An acidic surface poses a chemical problem for any partner: its carboxylates are well solvated, and whatever displaces that water must offer something in return. The site considered here, on an archaeal copper-binding protein, combines aspartate-bearing loops with a stretch of β-strand, aromatic side chains and a lysine. The binder is a nanobody, and residues are numbered sequentially along each chain rather than by an antibody scheme. Nothing here is measured: all structures and effects on binding are model predictions.

Target: MKKAAILLALLFLASCAEELPPSPPAPGETTPVQTGQLTEVTIEGFAFNPPVVTIRAGESVRFKNLDRVTHTATGDSFDTGPLASGESKEITFDTPGTYDYICTPHPNMKGKIVVQ

Starting binder: QVQLVESGGGSVQAGGSLRLSCAASGSTSSIFRMAWFRQAPGKGREGVAVINRGTAIYDAVKGRFTISQDNAKNTLYLQMNSLKPEDTAMYYCAAETAVDKVRPADDLRNYKYWGQGTQVTVSS

Predicted starting complex, target first:
């Protein structure tokens, strides 16, 4: 009977650790602006996730390739260069604007960084 | 390492034309953007034109100068038409490799590699 009390204590710790904030925005929608944080874009399933990111001038985006094939994030103003599987690169955006980009070998893969 | 060598400078009368060339060598596959800058006596170095993968993305002298490149020869060009005495300056070729920061295209801090420059003198 006392083993149930230990399980309740572990459940409270797990509940605190697993308690989630309110539901995140729908996939593919505009991501809320995150202040003072590194924003990550993952490359998986031949797609940029999330496909649209909003940041403030002076903030950075990390591009991380989770696919087995090499990808890039390439725009008119920046290029990560080739990212092998598991590789990443941070790009800092000092100038406000809208930065469209693609994967060069896979030009149907599209993304956008909005810098405010 | 990237090396840049300019040529084609010289003296010309106002209204004339010159074509500058910049030969790139070394690790040229690492080049993201190339640019022409200029510096008149007693002035700061200023951007003239920037090109990214065959597309001109900056043009300070709107319609008088044309930036272009020949990737097969790793050569950057600046066609300078309707030259004016105020175009007199040392002209520099510059290259930006893959970068950690996105700044305006004419920001000097973008460009890691520079040529030695070629003088352009326009007499009235």
């Amino acid at each position: 009977m006392k083993k149930a009390a230990i399980l309740l204590a572990l459940l409270f710790l797990a509940s605190c650790a697993e308690e989630l904030p309110p539901s995140p925005p729908a996939p593919g929608e505009t991501t809320p602006v995150q202040t003072g944080q590194l924003t990550e874009v993952t490359i998986e399933g031949f797609a940029f996730n999330p496909p649209v990111v909003t940041i403030r001038a002076g903030e950075s985006v990390r591009f991380k390739n989770l696919d087995r094939v090499t990808h890039t994030a390439t725009g008119d103003s920046f290029d990560t260069g080739p990212l092998a599987s598991g590789e990443s690169k941070e790009i800092t955006f000092d100038t406000p604007g809208t930065y469209d980009y693609i994967c060069t070998p896979h030009p149907n893969m599209k993304g956008k960084i909005v810098v405010q | 390492q990237v090396q840049l060598v300019e040529s084609g400078g010289g003296s010309v009368q106002a209204g004339g034309s010159l074509r500058l060339s910049c030969a790139a060598s070394g690790s040229t596959s690492s080049i993201f953007r190339m640019a022409w800058f200029r510096q008149a006596p007693g002035k700061g170095r200023e951007g003239v034109a920037v090109i990214n993968r065959g597309t001109a993305i900056y043009d300070a002298v709107k319609g008088r100068f044309t930036i272009s490149q020949d990737n097969a020869k790793n050569t950057l060009y600046l066609q300078m038409n309707s030259l004016k005495p105020e175009d007199t300056a040392m002209y520099y070729c510059a290259a930006e490799t893959a970068v950690d920061k996105v700044r305006p295209a004419d920001d000097l801090r973008n460009y890691k590699y520079w040529g030695q420059g070629t003088q352009v003198t326009v007499s009235s």

At the outset, the binder's F32, in CDR1, rests on target S77, F78 and D79. In CDR2, N52 and R53 hydrogen-bond to the backbone of target D76 and G75 respectively, and R53 forms a salt bridge with D79. In CDR3, D100 pairs with target K89 and R103 with D94, while K101 lies against T92. Binder V102 nestles among target S77, F78, F93 and Y99. Main-chain hydrogen bonds join D100 to T92, and V102 to T92 and D94. This design is the first running best.

## Variant 1: F32M, N52R, A98V

Compared with the running best, the binder carrying F32M, N52R and A98V shows a large loss of predicted affinity. The model cannot place it reliably. A flexible methionine replaces the ring on target S77, F78 and D79, and a long arginine replaces the asparagine bonded to D76. Either could disturb the fit, whereas A98 has no steady contact to lose.

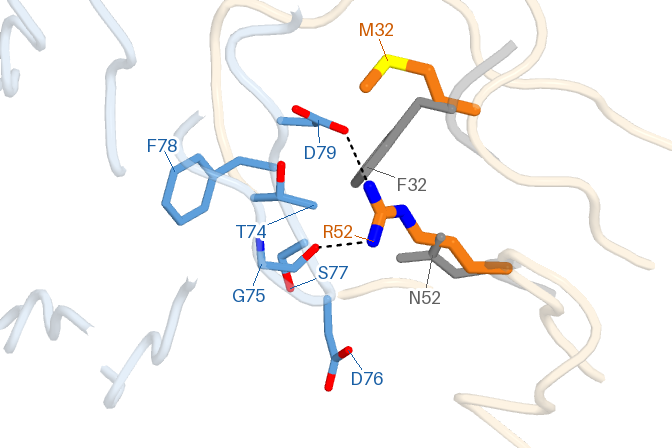
F32M and N52R beside target residues T74 to D79, with old side chains gray, new ones orange and the target's residues blue. Dashes in these pictures mark polar contacts in a single prediction; the discussion ignores those that don't recur across predictions.

## Variant 2: T55R, D100T, K101V

The modelled interaction benefits from T55R, D100T and K101V. In CDR2, R55 forms a salt bridge with target D76, where threonine had no steady contact. T100 gives up the pairing with target K89 but keeps the main-chain bond to T92. V101 packs against D94 as well as T92, and binder P104 now meets T95. Threonine and valine favor extended backbones, which may suit pairing with a strand, although no mutation is tested alone. This becomes the running best.

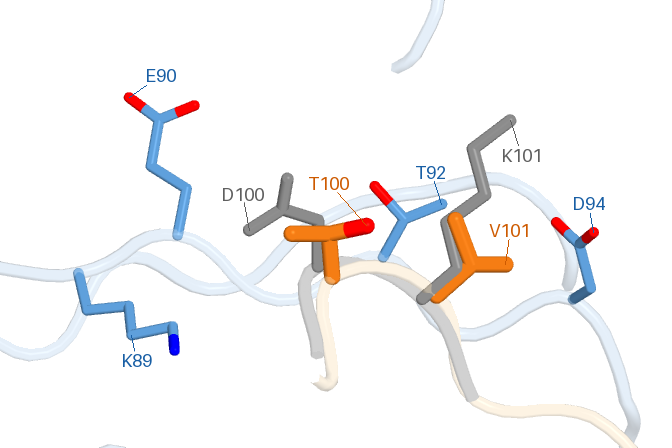
D100T and K101V with target K89, E90, T92 and D94.

## Variant 3: F32Y, R33G

With F32Y and R33G, the predicted interaction is greatly weakened, and no dependable pose emerges. Tyrosine adds a hydroxyl to the ring lying on target S77, F78 and D79. Glycine removes an arginine that only grazes D76 and S77, but whose charge may complement this acidic loop.

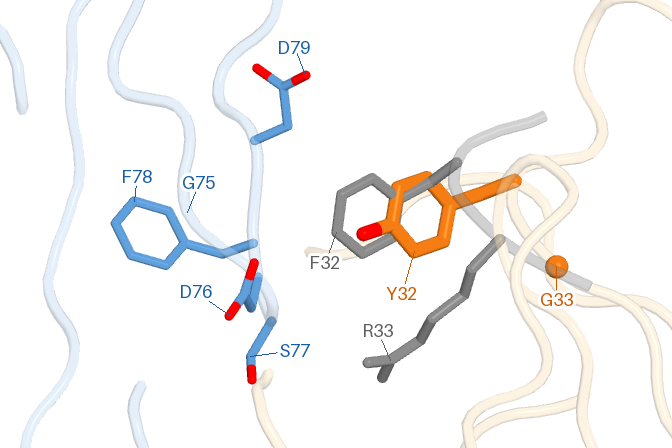
F32Y and R33G with target residues G75 to D79.

## Variant 4: V101L, V102D, R103P

When CDR3 takes V101L, V102D and R103P, predicted binding gets much worse, leaving the pose uncertain. Aspartate puts a charge where valine packs on target F78, F93 and Y99. Proline removes the salt bridge to D94 and constrains the backbone, while leucine reshapes the contact with T92 and D94. Each is a plausible liability.

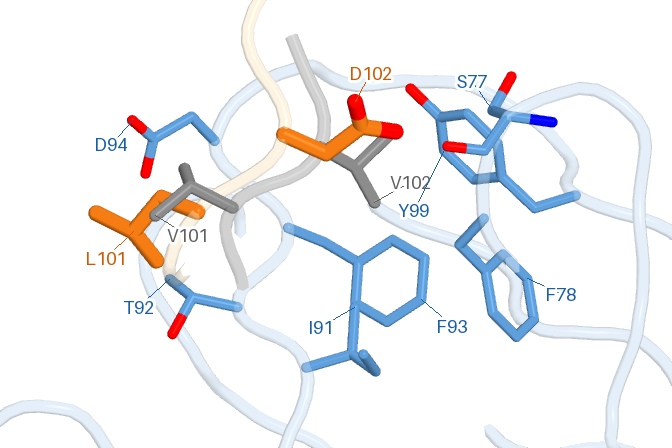
V102D and V101L, laid onto the earlier pose, with target F78, T92, F93, D94 and Y99.

## Variant 5: F32Y, D106N

Consider F32Y with D106N: the pair hurts predicted binding. Phenylalanine packs on target S77, F78 and D79, but tyrosine only brushes D76, S77 and F78. Binder position 106 has no steady contact either way, so the poorer seating of the ring is the likelier cause.

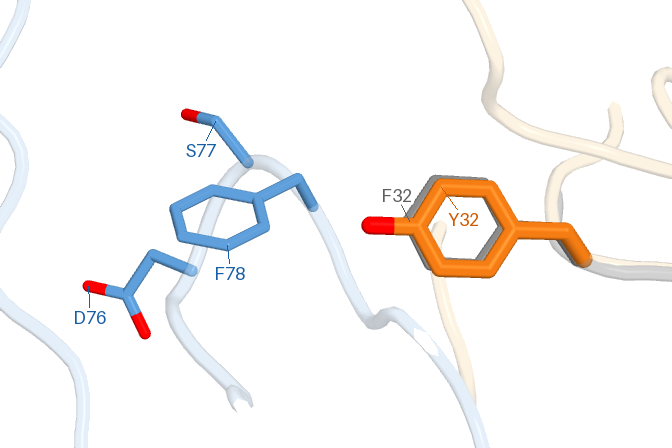
F32Y with target D76, S77 and F78, the old binder laid onto the new pose.

## Variant 6: V99D, R103H

Against the running best, the binder with V99D and R103H loses much of its predicted affinity and has no reliable placement. Aspartate brings a charge to where binder V99 packs on target F78. Histidine, shorter than arginine and mostly neutral, is a poor substitute in the salt bridge to D94.

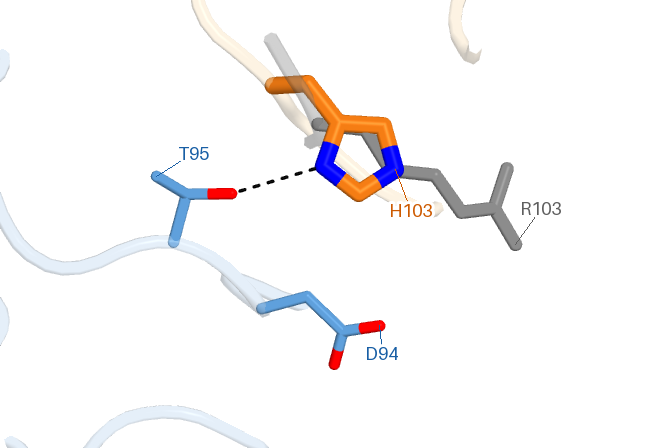
R103H with target D94 and T95.

## Variant 7: F32Y, P104H

The computed interaction suffers badly under F32Y and P104H. Tyrosine again alters the ring on target S77, F78 and D79, and histidine replaces the proline resting on T95. The pose is unresolved here, unlike in variant 5, which suggests that losing the proline adds a cost.

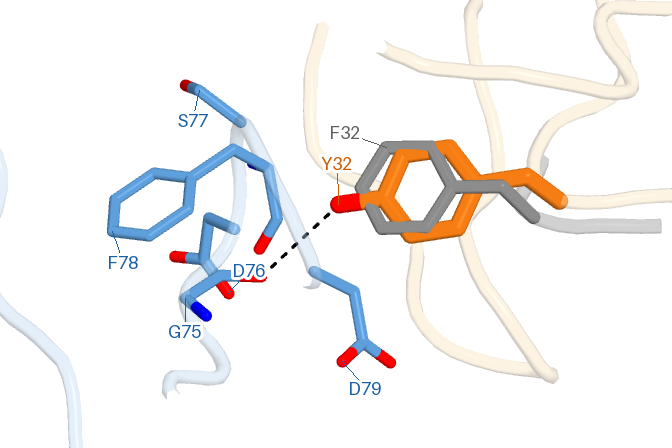
F32Y with target residues G75 to D79.

## Variant 8: R53K, V102I

In the R53K and V102I variant, the predicted interaction is severely weakened, with no trustworthy pose. Lysine keeps the charge but lacks the guanidinium of the arginine that engages target G75 and D79. Isoleucine adds a carbon against F78, F93 and Y99. Both changes are conservative, so at least one position seems sensitive to exact shape.

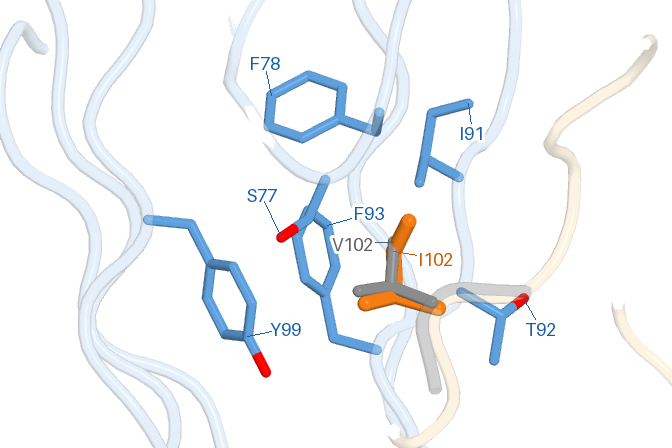
V102I with target F78, T92, F93 and Y99.

## Variant 9: F32W, R33Y, I57L

As for F32W, R33Y and I57L, modelled binding gets far worse and the placement becomes uncertain. Tryptophan may be too large for phenylalanine's seat on target S77, F78 and D79, and tyrosine removes a positive charge near D76. In CDR2, I57 has only a glancing contact with D76 to lose.

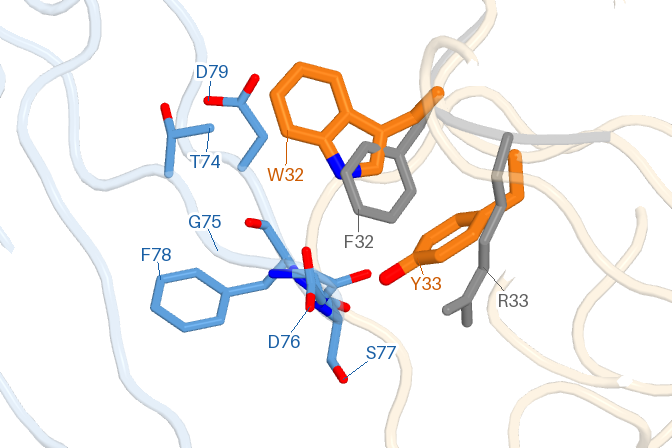
F32W and R33Y, laid onto the earlier pose, with target residues T74 to D79.

## Variant 10: R33E, V99I

Take R33E with V99I: together they sharply reduce predicted binding. Isoleucine packs on target F78 as valine does, while glutamate loses arginine's light touch on D76 and S77. These small contact changes hardly explain the result. Repulsion from the acidic loop may, though the larger isoleucine could contribute.

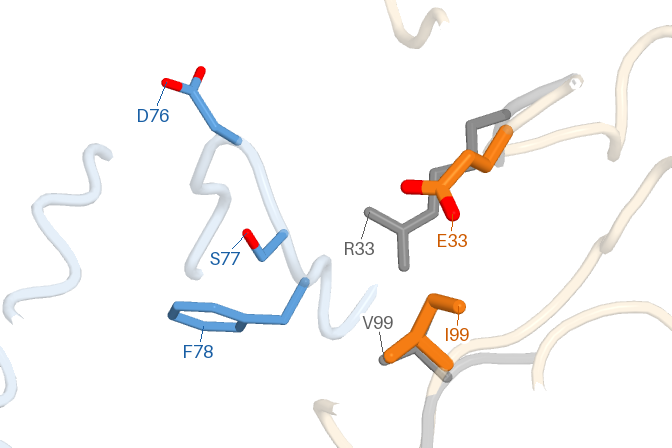
V99I and R33E with target D76, S77 and F78.

## Variant 11: F32H, R33H

Relative to the running best, the binder bearing F32H and R33H shows a steep fall in predicted affinity, with no convincing pose. A smaller, polar ring replaces phenylalanine on target S77, F78 and D79, and most of the positive charge near D76 disappears. Both packing and attraction probably weaken.

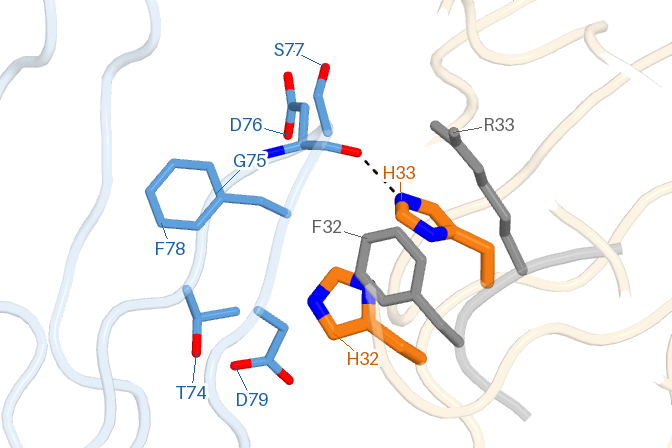
F32H and R33H with target residues T74 to D79.

## Variant 12: A98E, A105P

The predicted interaction gains from A98E and A105P. Alanine 98 has no steady contact, but glutamate reaches target K89, restoring the salt bridge that D100T gave up. P105, like the alanine before it, makes no regular contact, though it may stiffen CDR3. Both mutations pass into the new running best.

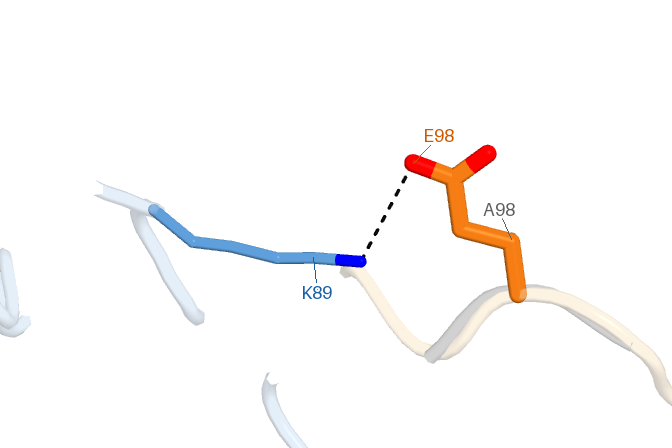
A98E with target K89, the old binder laid onto the new pose.

## Variant 13: V101Y, N110T

With V101Y and N110T, the modelled interaction is weakened. Tyrosine keeps valine's packing on target T92 but loses that on D94, which binder R103 now packs against. Position 110 has no steady contact before or after, so the bulky ring may simply fit this strand edge less well.

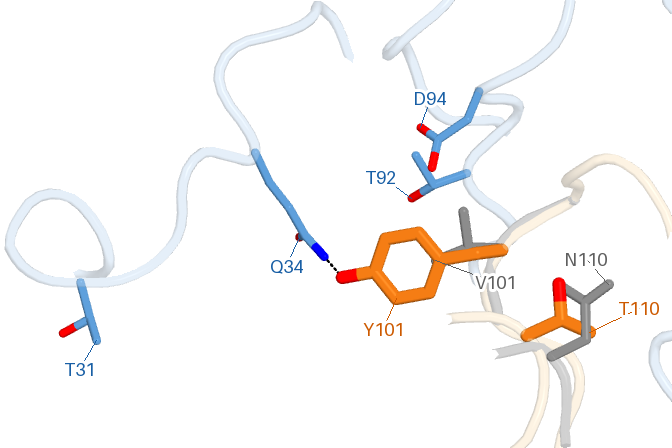
V101Y and N110T with target T31, Q34, T92 and D94.

## Variant 14: R53W, V99I

When it comes to R53W and V99I, predicted binding gets much worse. In the running best, R53 only skims target T74, G75 and D79, and tryptophan makes no steady contact. I99 still packs on F78. Lost positive charge is a possible cause, but V99I also appears in variant 10 and remains suspect.

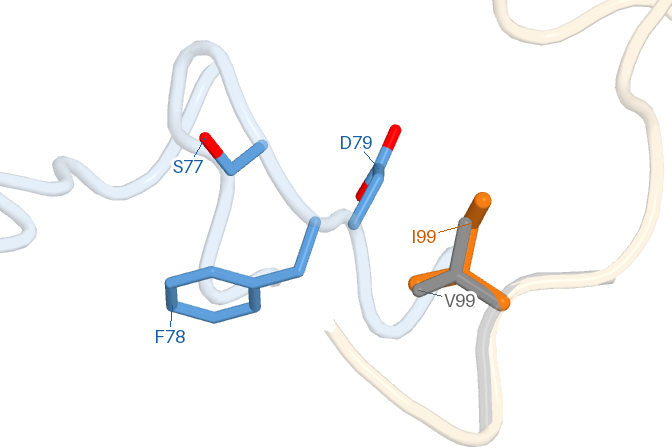
V99I with target S77, F78 and D79.

## Variant 15: R55Y, V102M

Consider R55Y with V102M: they do great harm to predicted binding, and the model settles on no pose. Tyrosine cannot reproduce the salt bridge to target D76. Methionine is hydrophobic, but may be too long for valine's place against F78, F93 and Y99.

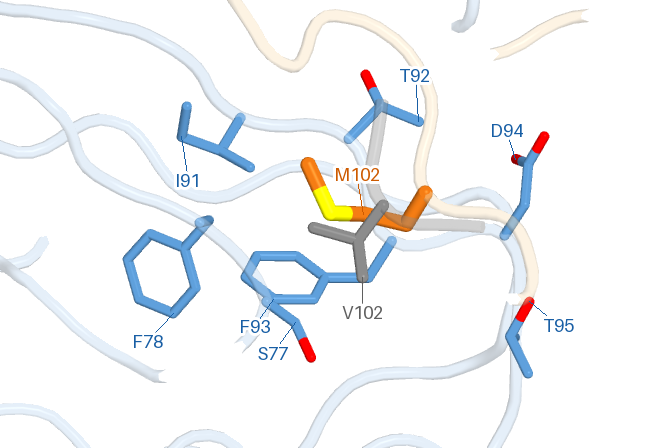
V102M, laid onto the earlier pose, with target F78, T92, F93 and D94.

## Variant 16: N52G, I57R

Compared with the running best, the binder carrying N52G and I57R gains predicted affinity. Glycine surrenders the hydrogen bond to the backbone of target D76. However, R57 packs on D76 and forms a salt bridge with it, where isoleucine had no steady contact, and binder R53 now pairs with D76 too. Removing the asparagine may make room for the arginines. This becomes the running best.

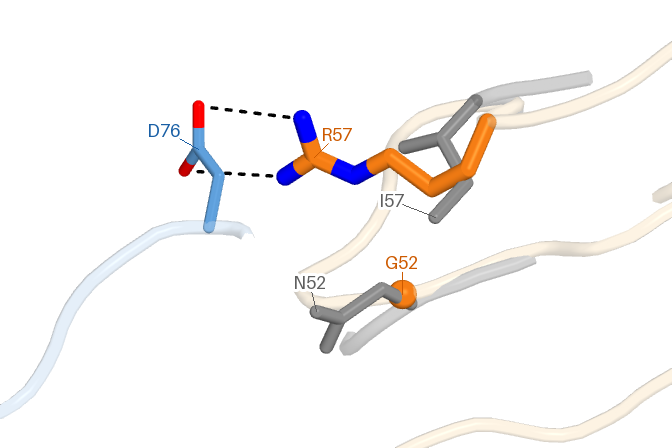
I57R and N52G with target D76.

## Variant 17: V101T, V102Y

The computed interaction suffers heavily with V101T and V102Y, and no reliable pose is found. Threonine keeps valine's shape against target T92 and D94 but adds polarity. Tyrosine is the larger change, and probably crowds target F78, F93 and Y99, straining the adjoining main-chain bonds.

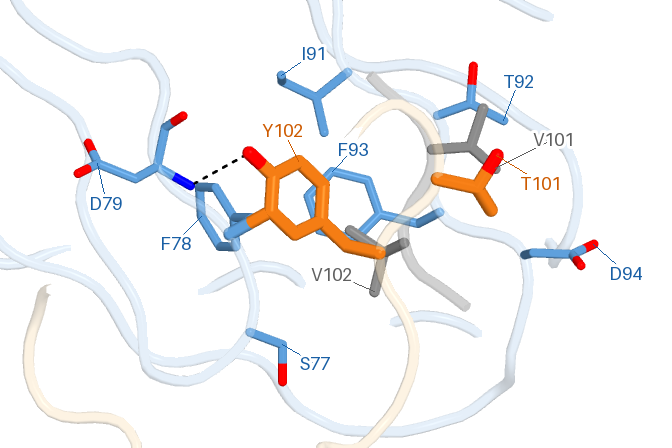
V102Y and V101T with target F78, T92, F93 and D94.

## Variant 18: F32L, R57M

In the F32L and R57M variant, the predicted interaction is much weakened. Leucine merely grazes target D79, whereas phenylalanine covers S77, F78 and D79. Methionine still packs on D76 but forms no salt bridge, and binder V99 loses a backbone hydrogen bond to K89. Hydrophobic bulk appears to replace neither the ring nor the charge.

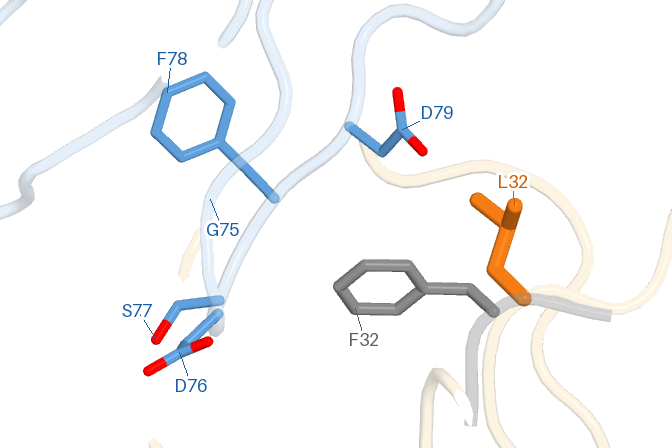
F32L with target residues G75 to D79.

## Variant 19: R53V, R57Y, V99Y

As for R53V, R57Y and V99Y, predicted binding gets far worse, with the placement left in doubt. The CDR2 mutations remove arginines paired with target D76. Tyrosine at binder position 99 may also overfill the space where valine packs on F78 and bonds to K89.

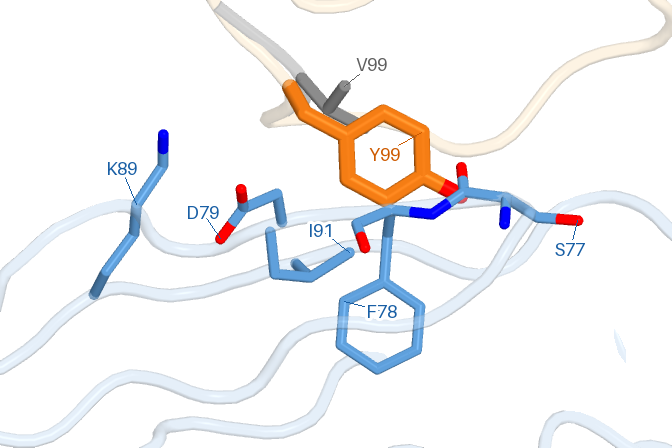
V99Y, laid onto the earlier pose, with target F78, K89 and I91.

## What the target asks of a binder

The best design overall is variant 16, which carries N52G, T55R, I57R, A98E, D100T, K101V and A105P. It is predicted to bind far better than the start, with a confidently modelled interface.

Final binder: QVQLVESGGGSVQAGGSLRLSCAASGSTSSIFRMAWFRQAPGKGREGVAVIGRGRARYDAVKGRFTISQDNAKNTLYLQMNSLKPEDTAMYYCAAETEVTVVRPPDDLRNYKYWGQGTQVTVSS

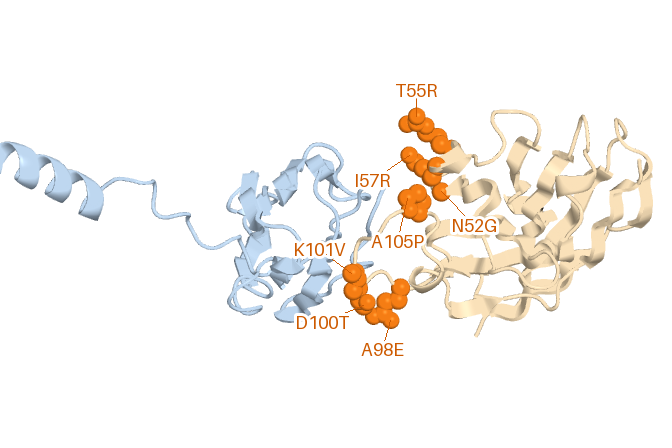
The final complex, with the target pale blue, the binder pale orange and side chains that differ from the start as orange spheres.

The predictions favor positive charge facing the acidic loop, with binder R53 and R57 paired to target D76, and an acid, E98, facing target K89. Binder R55 and R103 form salt bridges in earlier designs, but are not among the final model's main contacts.

They also favor compact, β-branched residues along CDR3. Binder V99 packs on target F78 and bonds to K89, T100 pairs with the backbone of T92, and V101 lies on T92 and D94. V102 fits against target F78, F93 and Y99 while bonding through its main chain to T92 and D94. In CDR1, phenylalanine is preferred at position 32, across target S77, F78 and D79.

The changes to avoid are replacing F32, putting larger or charged side chains at binder positions 99 and 102, and stripping arginines from around the acidic loop, including the lightly touching R33. Because the mutations come in groups, these preferences are inferred from recurring patterns rather than established one residue at a time.